Q: The starting design is an 88-residue minibinder against a DUF2564 domain-containing protein from Paenibacillus.

The target sequence is: MSRYDSSLQSQNPISQAQNSVEKAHNAVKQAESHPSGQMIEQAEAAVEKAQRSIEQASLSHNQEPVQLAADMLAEDESSLHSLKPIEE

The binder starts as: SLAYIKKMIDEASSHQERMEAAREFKAYAKAAKKLGLVSDEIINLLISLREKLKKYRDEYIAAGLKINASLTKINILRASILIESLQN

Predicted starting complex, target first:
Amino acid sequence: MSRYDSSLQSQNPISQAQNSVEKAHNAVKQAESHPSGQMIEQAEAAVEKAQRSIEQASLSHNQEPVQLAADMLAEDESSLHSLKPIEE
Amino acid sequence: SLAYIKKMIDEASSHQERMEAAREFKAYAKAAKKLGLVSDEIINLLISLREKLKKYRDEYIAAGLKINASLTKINILRASILIESLQN
């Protein structure tokens, strides 16, 4: 096994966390536009995935971009928290 | 398996362990709701978890661990929504 084969990481953990936070932000914006139960659940799942990516990135030496991503995600969660779930 | 989740919550000492315990309990409580198996014990444990998470957040803020505090805040907000959902 060469080092070439082990280079599956095309992005570092900070970039992965930033991408996940962007996707969560977009999902939260979609849920704000159409606050169905499915859209809210989708946004919740996206936030949860981004949280895990931030946990991985928090092991890095460069904390400032990870802190920014975490703050942005917390704001997105606060926005999601203000939405009312759709009745069944 | 509620006993197992209580043990995870009680024994969590690292940030990662604490966030994992919160995620596992959230999944358990959601599943219990879908199956109509919600009990006062589940609701009370979730309230207790939220109070522990608030203490962790305050500890992280005092220690200057802002990333951990932001991630913990997300779990506090999720617990609050879930508690309200289960009490209705």

How does it sit?

A: Its fourth helix lies against a helical face of the target, presenting binder I67, L71, I74, L77 and I81. From helix 2, binder K26 and K30 form salt bridges to target E48 and E44. All structures and outcomes here are predictions, with no binder made or measured. Each mutant builds on the best design so far, the incumbent, and is compared with it.

Q: What do the binder swaps K30E and I74F do?

A: The mutant ranks far lower, with no reliable pose. Glutamate puts a like charge where lysine pairs with target E44, and phenylalanine may crowd target Q51, L73, A74 and E77. Either swap could be responsible.

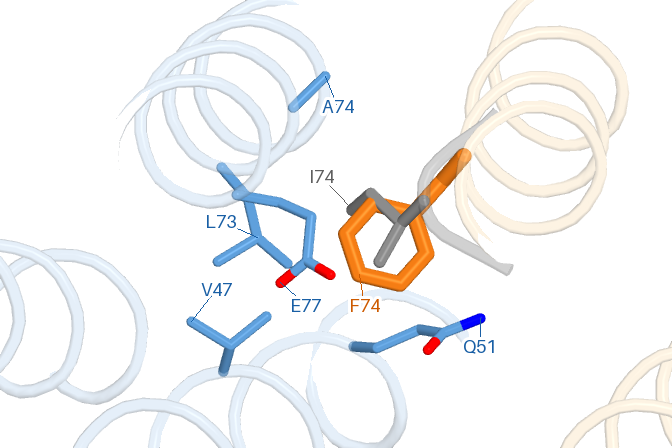
I74F beside target Q51, L73, A74 and E77, with the old side chain gray, the new one orange and target residues blue. These views use one predicted model apiece and draw its polar contacts as dashes; some don't hold up in repeat predictions, and the text doesn't count them.

Q: What about K30T with I67V?

A: The pair is predicted to be harmless, ranking about level, so the incumbent stays. Threonine drops the salt bridge to target E44, while valine keeps target V66 and Q67 but loses S58. Binder R78 gains its own bridge to target E44, which may compensate.

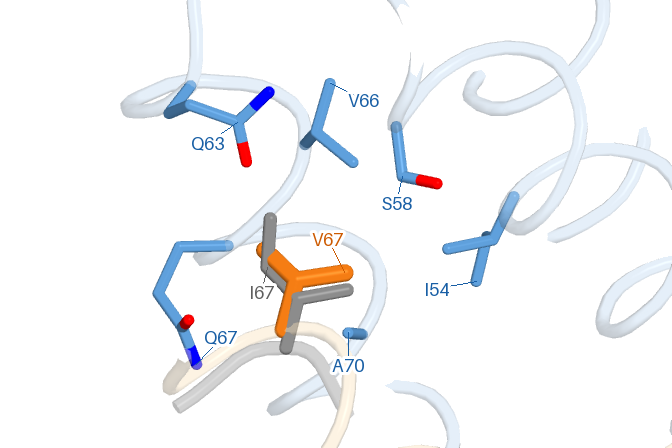
I67V near target S58, V66 and Q67.

Q: And L71H?

A: It is predicted to be very harmful. The leucine rests against target Q51, I54 and E55, whereas histidine leaves the binder's placement uncertain. A flat, polar ring probably fits that spot poorly.

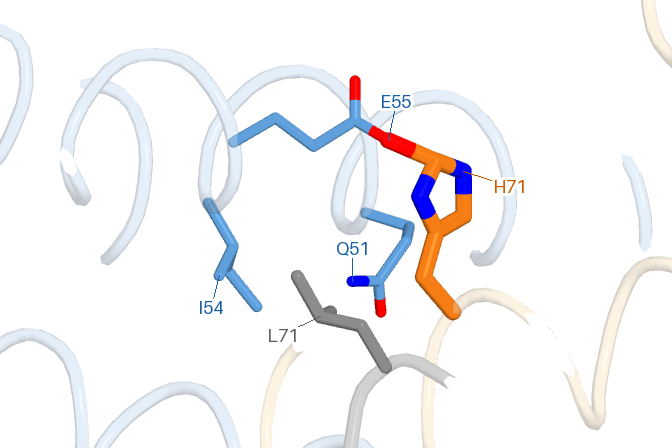
L71H beside target Q51, I54 and E55.

Q: How do A22L and R78K fare?

A: This mutant ranks higher and becomes the incumbent. Lysine gives up arginine's contacts with target E77, keeps the hydrogen bond to target E44's backbone and adds a salt bridge to its side chain. Binder K30 switches to target E41, and binder N75 gains a hydrogen bond to target Q51. Binder L22, in helix 2, has no lasting target contact, but neither swap can be credited alone.

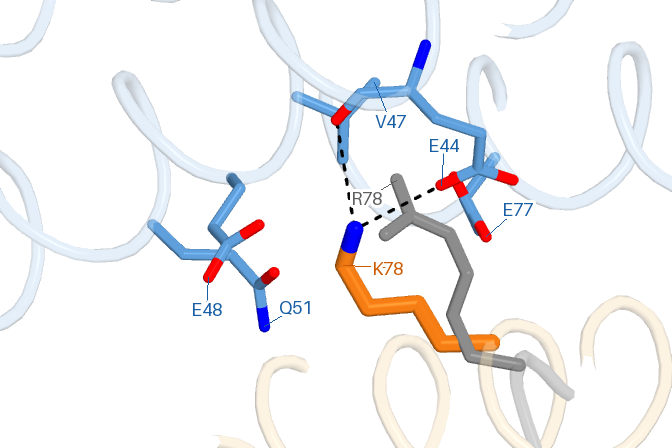
R78K among target E44, E48 and E77.

Q: What happens with Q16Y and R23Y, both in helix 2?

A: Together they rank lower. Binder Y16 only grazes target E55, where glutamine sits snugly. Binder Y23 removes a like charge near target R52 and lies against it and target E48, but binder S80 and E84 lose hold of target H81. Those losses may outweigh the relief.

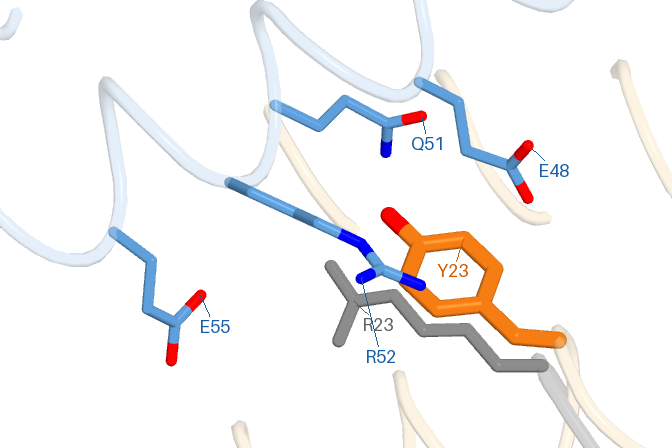
R23Y near target E48 and R52.

Q: And K30I with I81V?

A: These are predicted to be harmful. Isoleucine cannot keep lysine's salt bridge to target E41. Valine still meets target H81, though binder S80 and E84 no longer do, so the cost could come from either site.

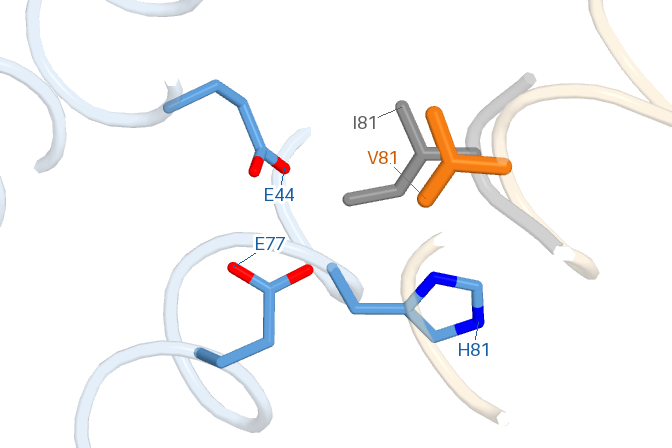
I81V beside target E77 and H81.

Q: What comes of I67W and N75L?

A: They rank far lower, and no dependable complex emerges. Tryptophan may be too large for the space by target S58, Q63, V66 and Q67, while leucine's side chain cannot replace asparagine's hydrogen bond to target Q51.

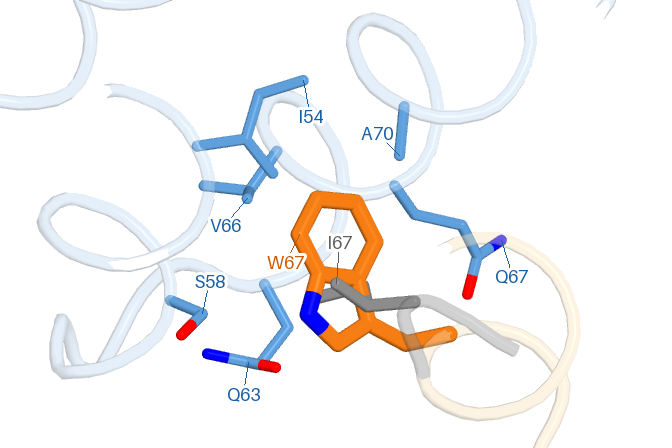
I67W, laid onto the earlier design's pose, near target S58, Q63, V66 and Q67.

Q: How does L77R do?

A: It is predicted to be very harmful, leaving no convincing pose. Leucine lies across target E77, S78 and H81. Arginine could in principle pair with that glutamate, but compact nonpolar packing seems to matter more.

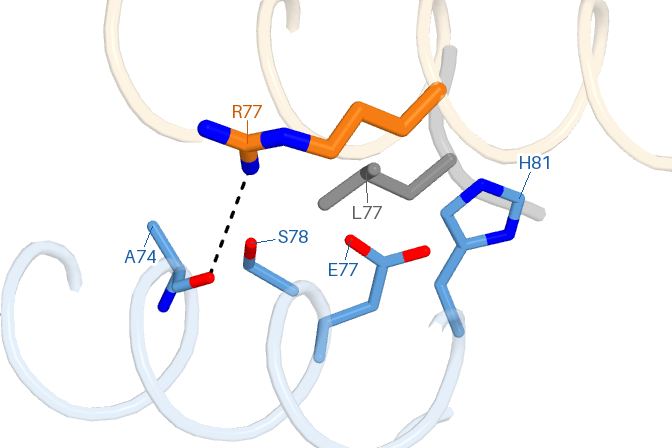
L77R beside target E77, S78 and H81.

Q: What about L71Y?

A: The mutant ranks far lower. Leucine's fit against target Q51 and I54 gives way to an uncertain arrangement, perhaps because the long, rigid tyrosine cannot settle between the helices.

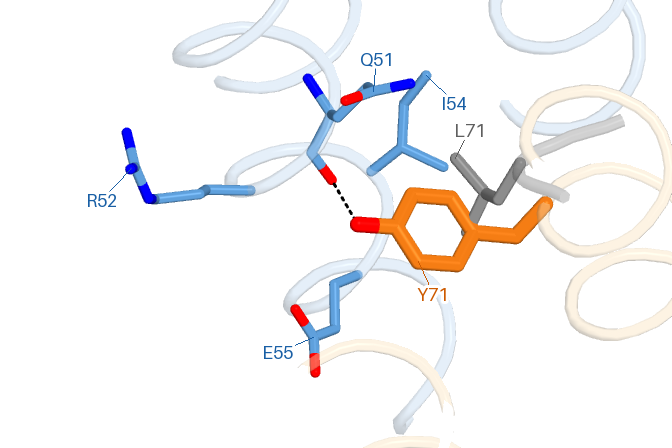
L71Y near target Q51, I54 and E55.

Q: And K66Y?

A: This swap is predicted to be helpful, and it joins A22L and R78K in the incumbent. At this helix 4 position, lysine and tyrosine both merely brush target Q67, so the contacts do not explain the gain.

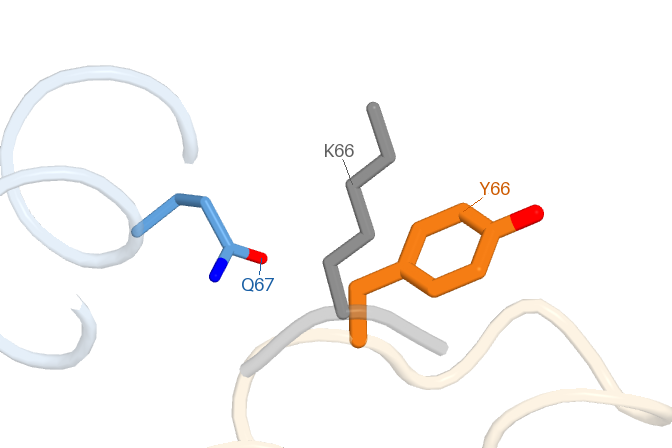
K66Y beside target Q67.

Q: What do I74F and L77K do together?

A: They rank far lower. Phenylalanine keeps isoleucine's target neighbors, while lysine trades leucine's packing for a salt bridge to target E77. Binder S70 and N75 lose their hydrogen bonds to target D71 and Q51, suggesting that the helix seats less well despite the new charge pair.

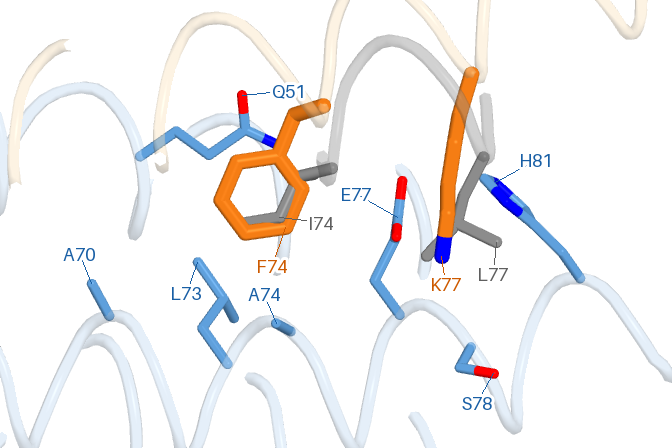
I74F and L77K among target Q51, L73, A74, E77, S78 and H81.

Q: How about K78Q?

A: It ranks lower. Glutamine hydrogen-bonds to target Q51 and leans on target E77, but the salt bridge to target E44 disappears, and other contacts rearrange. A positive charge probably suits this acidic neighborhood better.

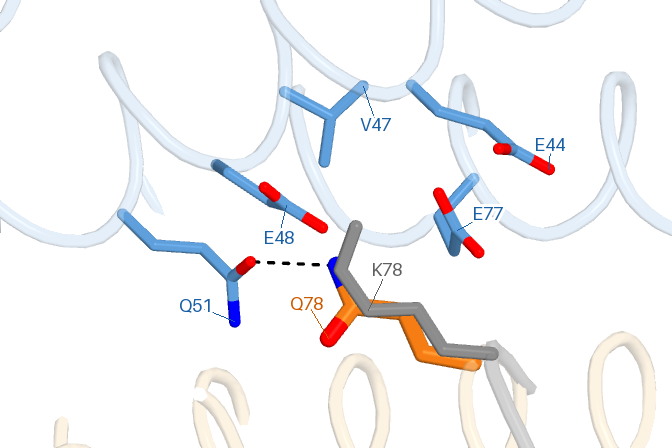
K78Q near target E44, Q51 and E77.

Q: What does I74K do?

A: The swap is predicted to be very harmful, with no trustworthy placement of the binder. Isoleucine nestles among target Q51, L73, A74 and E77, and burying a charge in that partly nonpolar patch is likely costly.

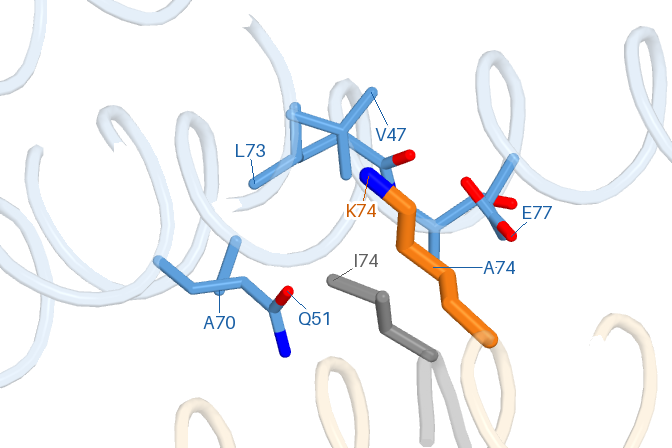
I74K, laid onto the earlier design's pose, among target Q51, L73, A74 and E77.

Q: And L71V?

A: It ranks far lower, and the pose is unresolved. Valine is nonpolar but shorter and branched nearer the backbone, so it may not reach target Q51, I54 and E55. Taken with histidine and tyrosine, this suggests that leucine's shape matters as well as its hydrophobicity.

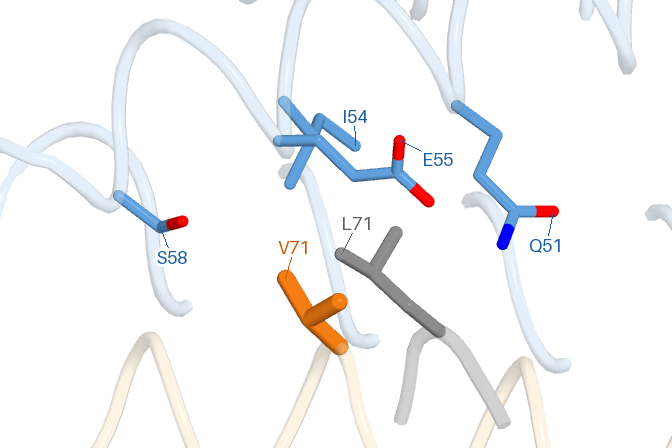
L71V beside target Q51, I54 and E55.

Q: What about F25L with L77K?

A: The pair is predicted to be very harmful. Binder position 25, in helix 2, has no stable target contact before or after. Lysine keeps target E77 and S78 but loses H81, and binder K78 loses its bridge to target E44. L77K is the likelier cause, though it is not isolated here.

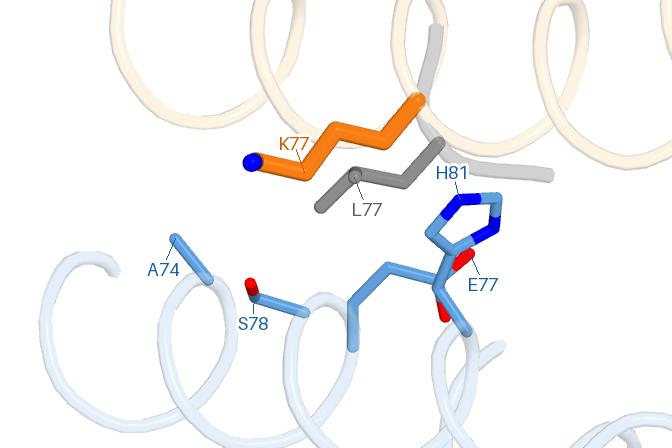
L77K near target E77, S78 and H81.

Q: How does L77R fare now that the incumbent carries K66Y?

A: Again it ranks far lower, without a reliable pose. The distant tyrosine apparently cannot make up for removing leucine from target E77, S78 and H81.

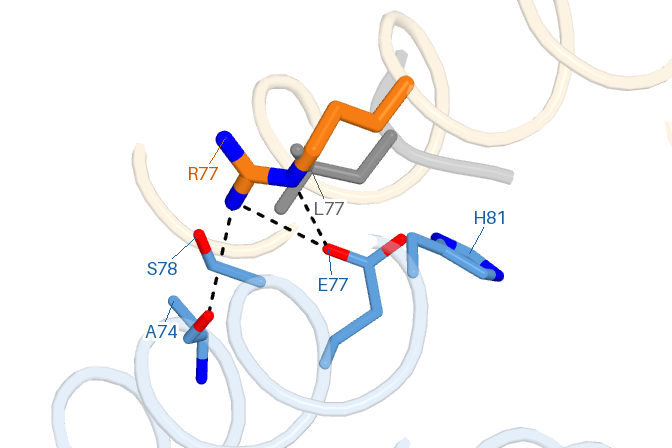
L77R among target A74, E77, S78 and H81.

Q: What happens with K26Y and I67L?

A: This mutant ranks far lower. Binder K26 only skims target E41 and E44, and tyrosine finds no steady partner. Leucine keeps target S58 and V66 but stops packing against Q63 and Q67, while binder R23 loses its bridge to target E48. Altered branching at binder position 67 may matter, but the swaps cannot be separated.

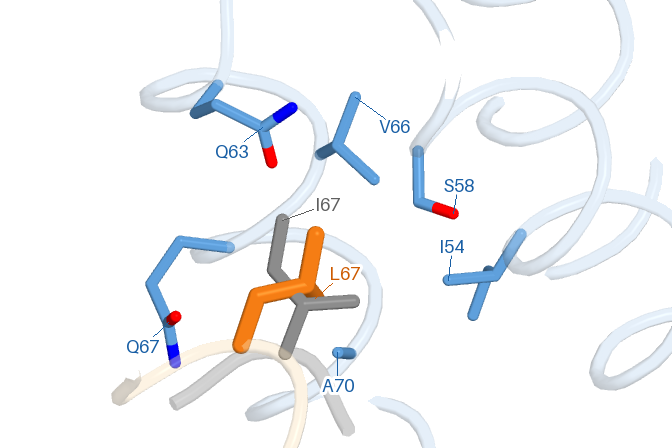
I67L beside target S58, Q63, V66 and Q67.

Q: And L77H?

A: It is predicted to be very harmful. Histidine hydrogen-bonds to target E77 and touches S78, but loses target H81, and binder L71 slips off target Q51. As with lysine, a polar contact seems a poor exchange for leucine's fit.

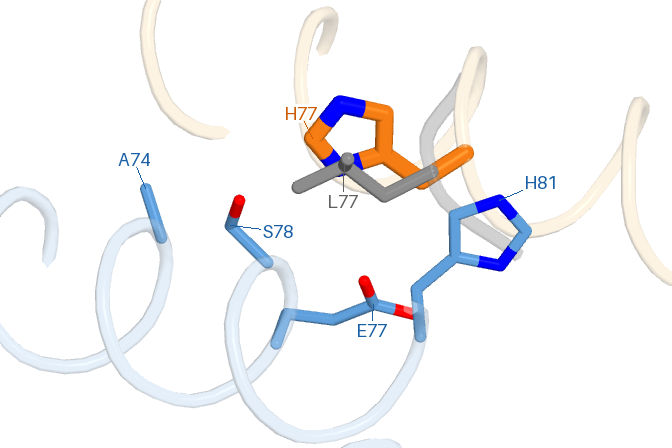
L77H near target E77, S78 and H81.

Q: Which design is best overall?

A: The incumbent carrying A22L, K66Y and R78K, which ranks far higher than the start and has a confidently predicted interface.

Its sequence is: SLAYIKKMIDEASSHQERMEALREFKAYAKAAKKLGLVSDEIINLLISLREKLKKYRDEYIAAGLYINASLTKINILKASILIESLQN

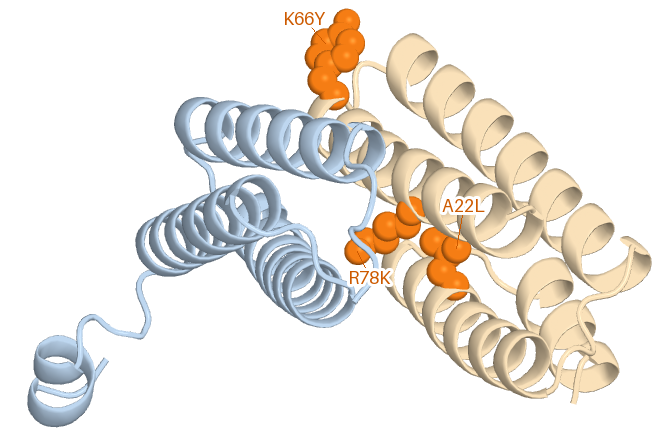
The whole complex, with the target pale blue, the binder pale orange and A22L, K66Y and R78K as orange spheres.

Q: What does this target want from a binder?

A: The predictions favor a closely fitting aliphatic stripe on binder helix 4: I67 against target V66 and Q67, L71 against target I54, I74 against target L73 and A74, and L77 and I81 against target H81. Leucine is preferred at binder positions 71 and 77, and isoleucine at 74. Position 67 appears to tolerate valine, though that evidence comes from a paired swap.

Around the stripe, they favor polar partners: binder K78 with target E44, binder R23 with target E48, and hydrogen bonds from binder S70, N75 and E84 to target D71, Q51 and H81, respectively. Tyrosine at binder position 66 is favored for reasons unclear, and binder L22 only has support alongside K78. The predictions argue against putting charges or aromatic rings into the stripe, shortening binder L71 or neutralizing binder K78, even when a swap brings a new hydrogen bond or salt bridge.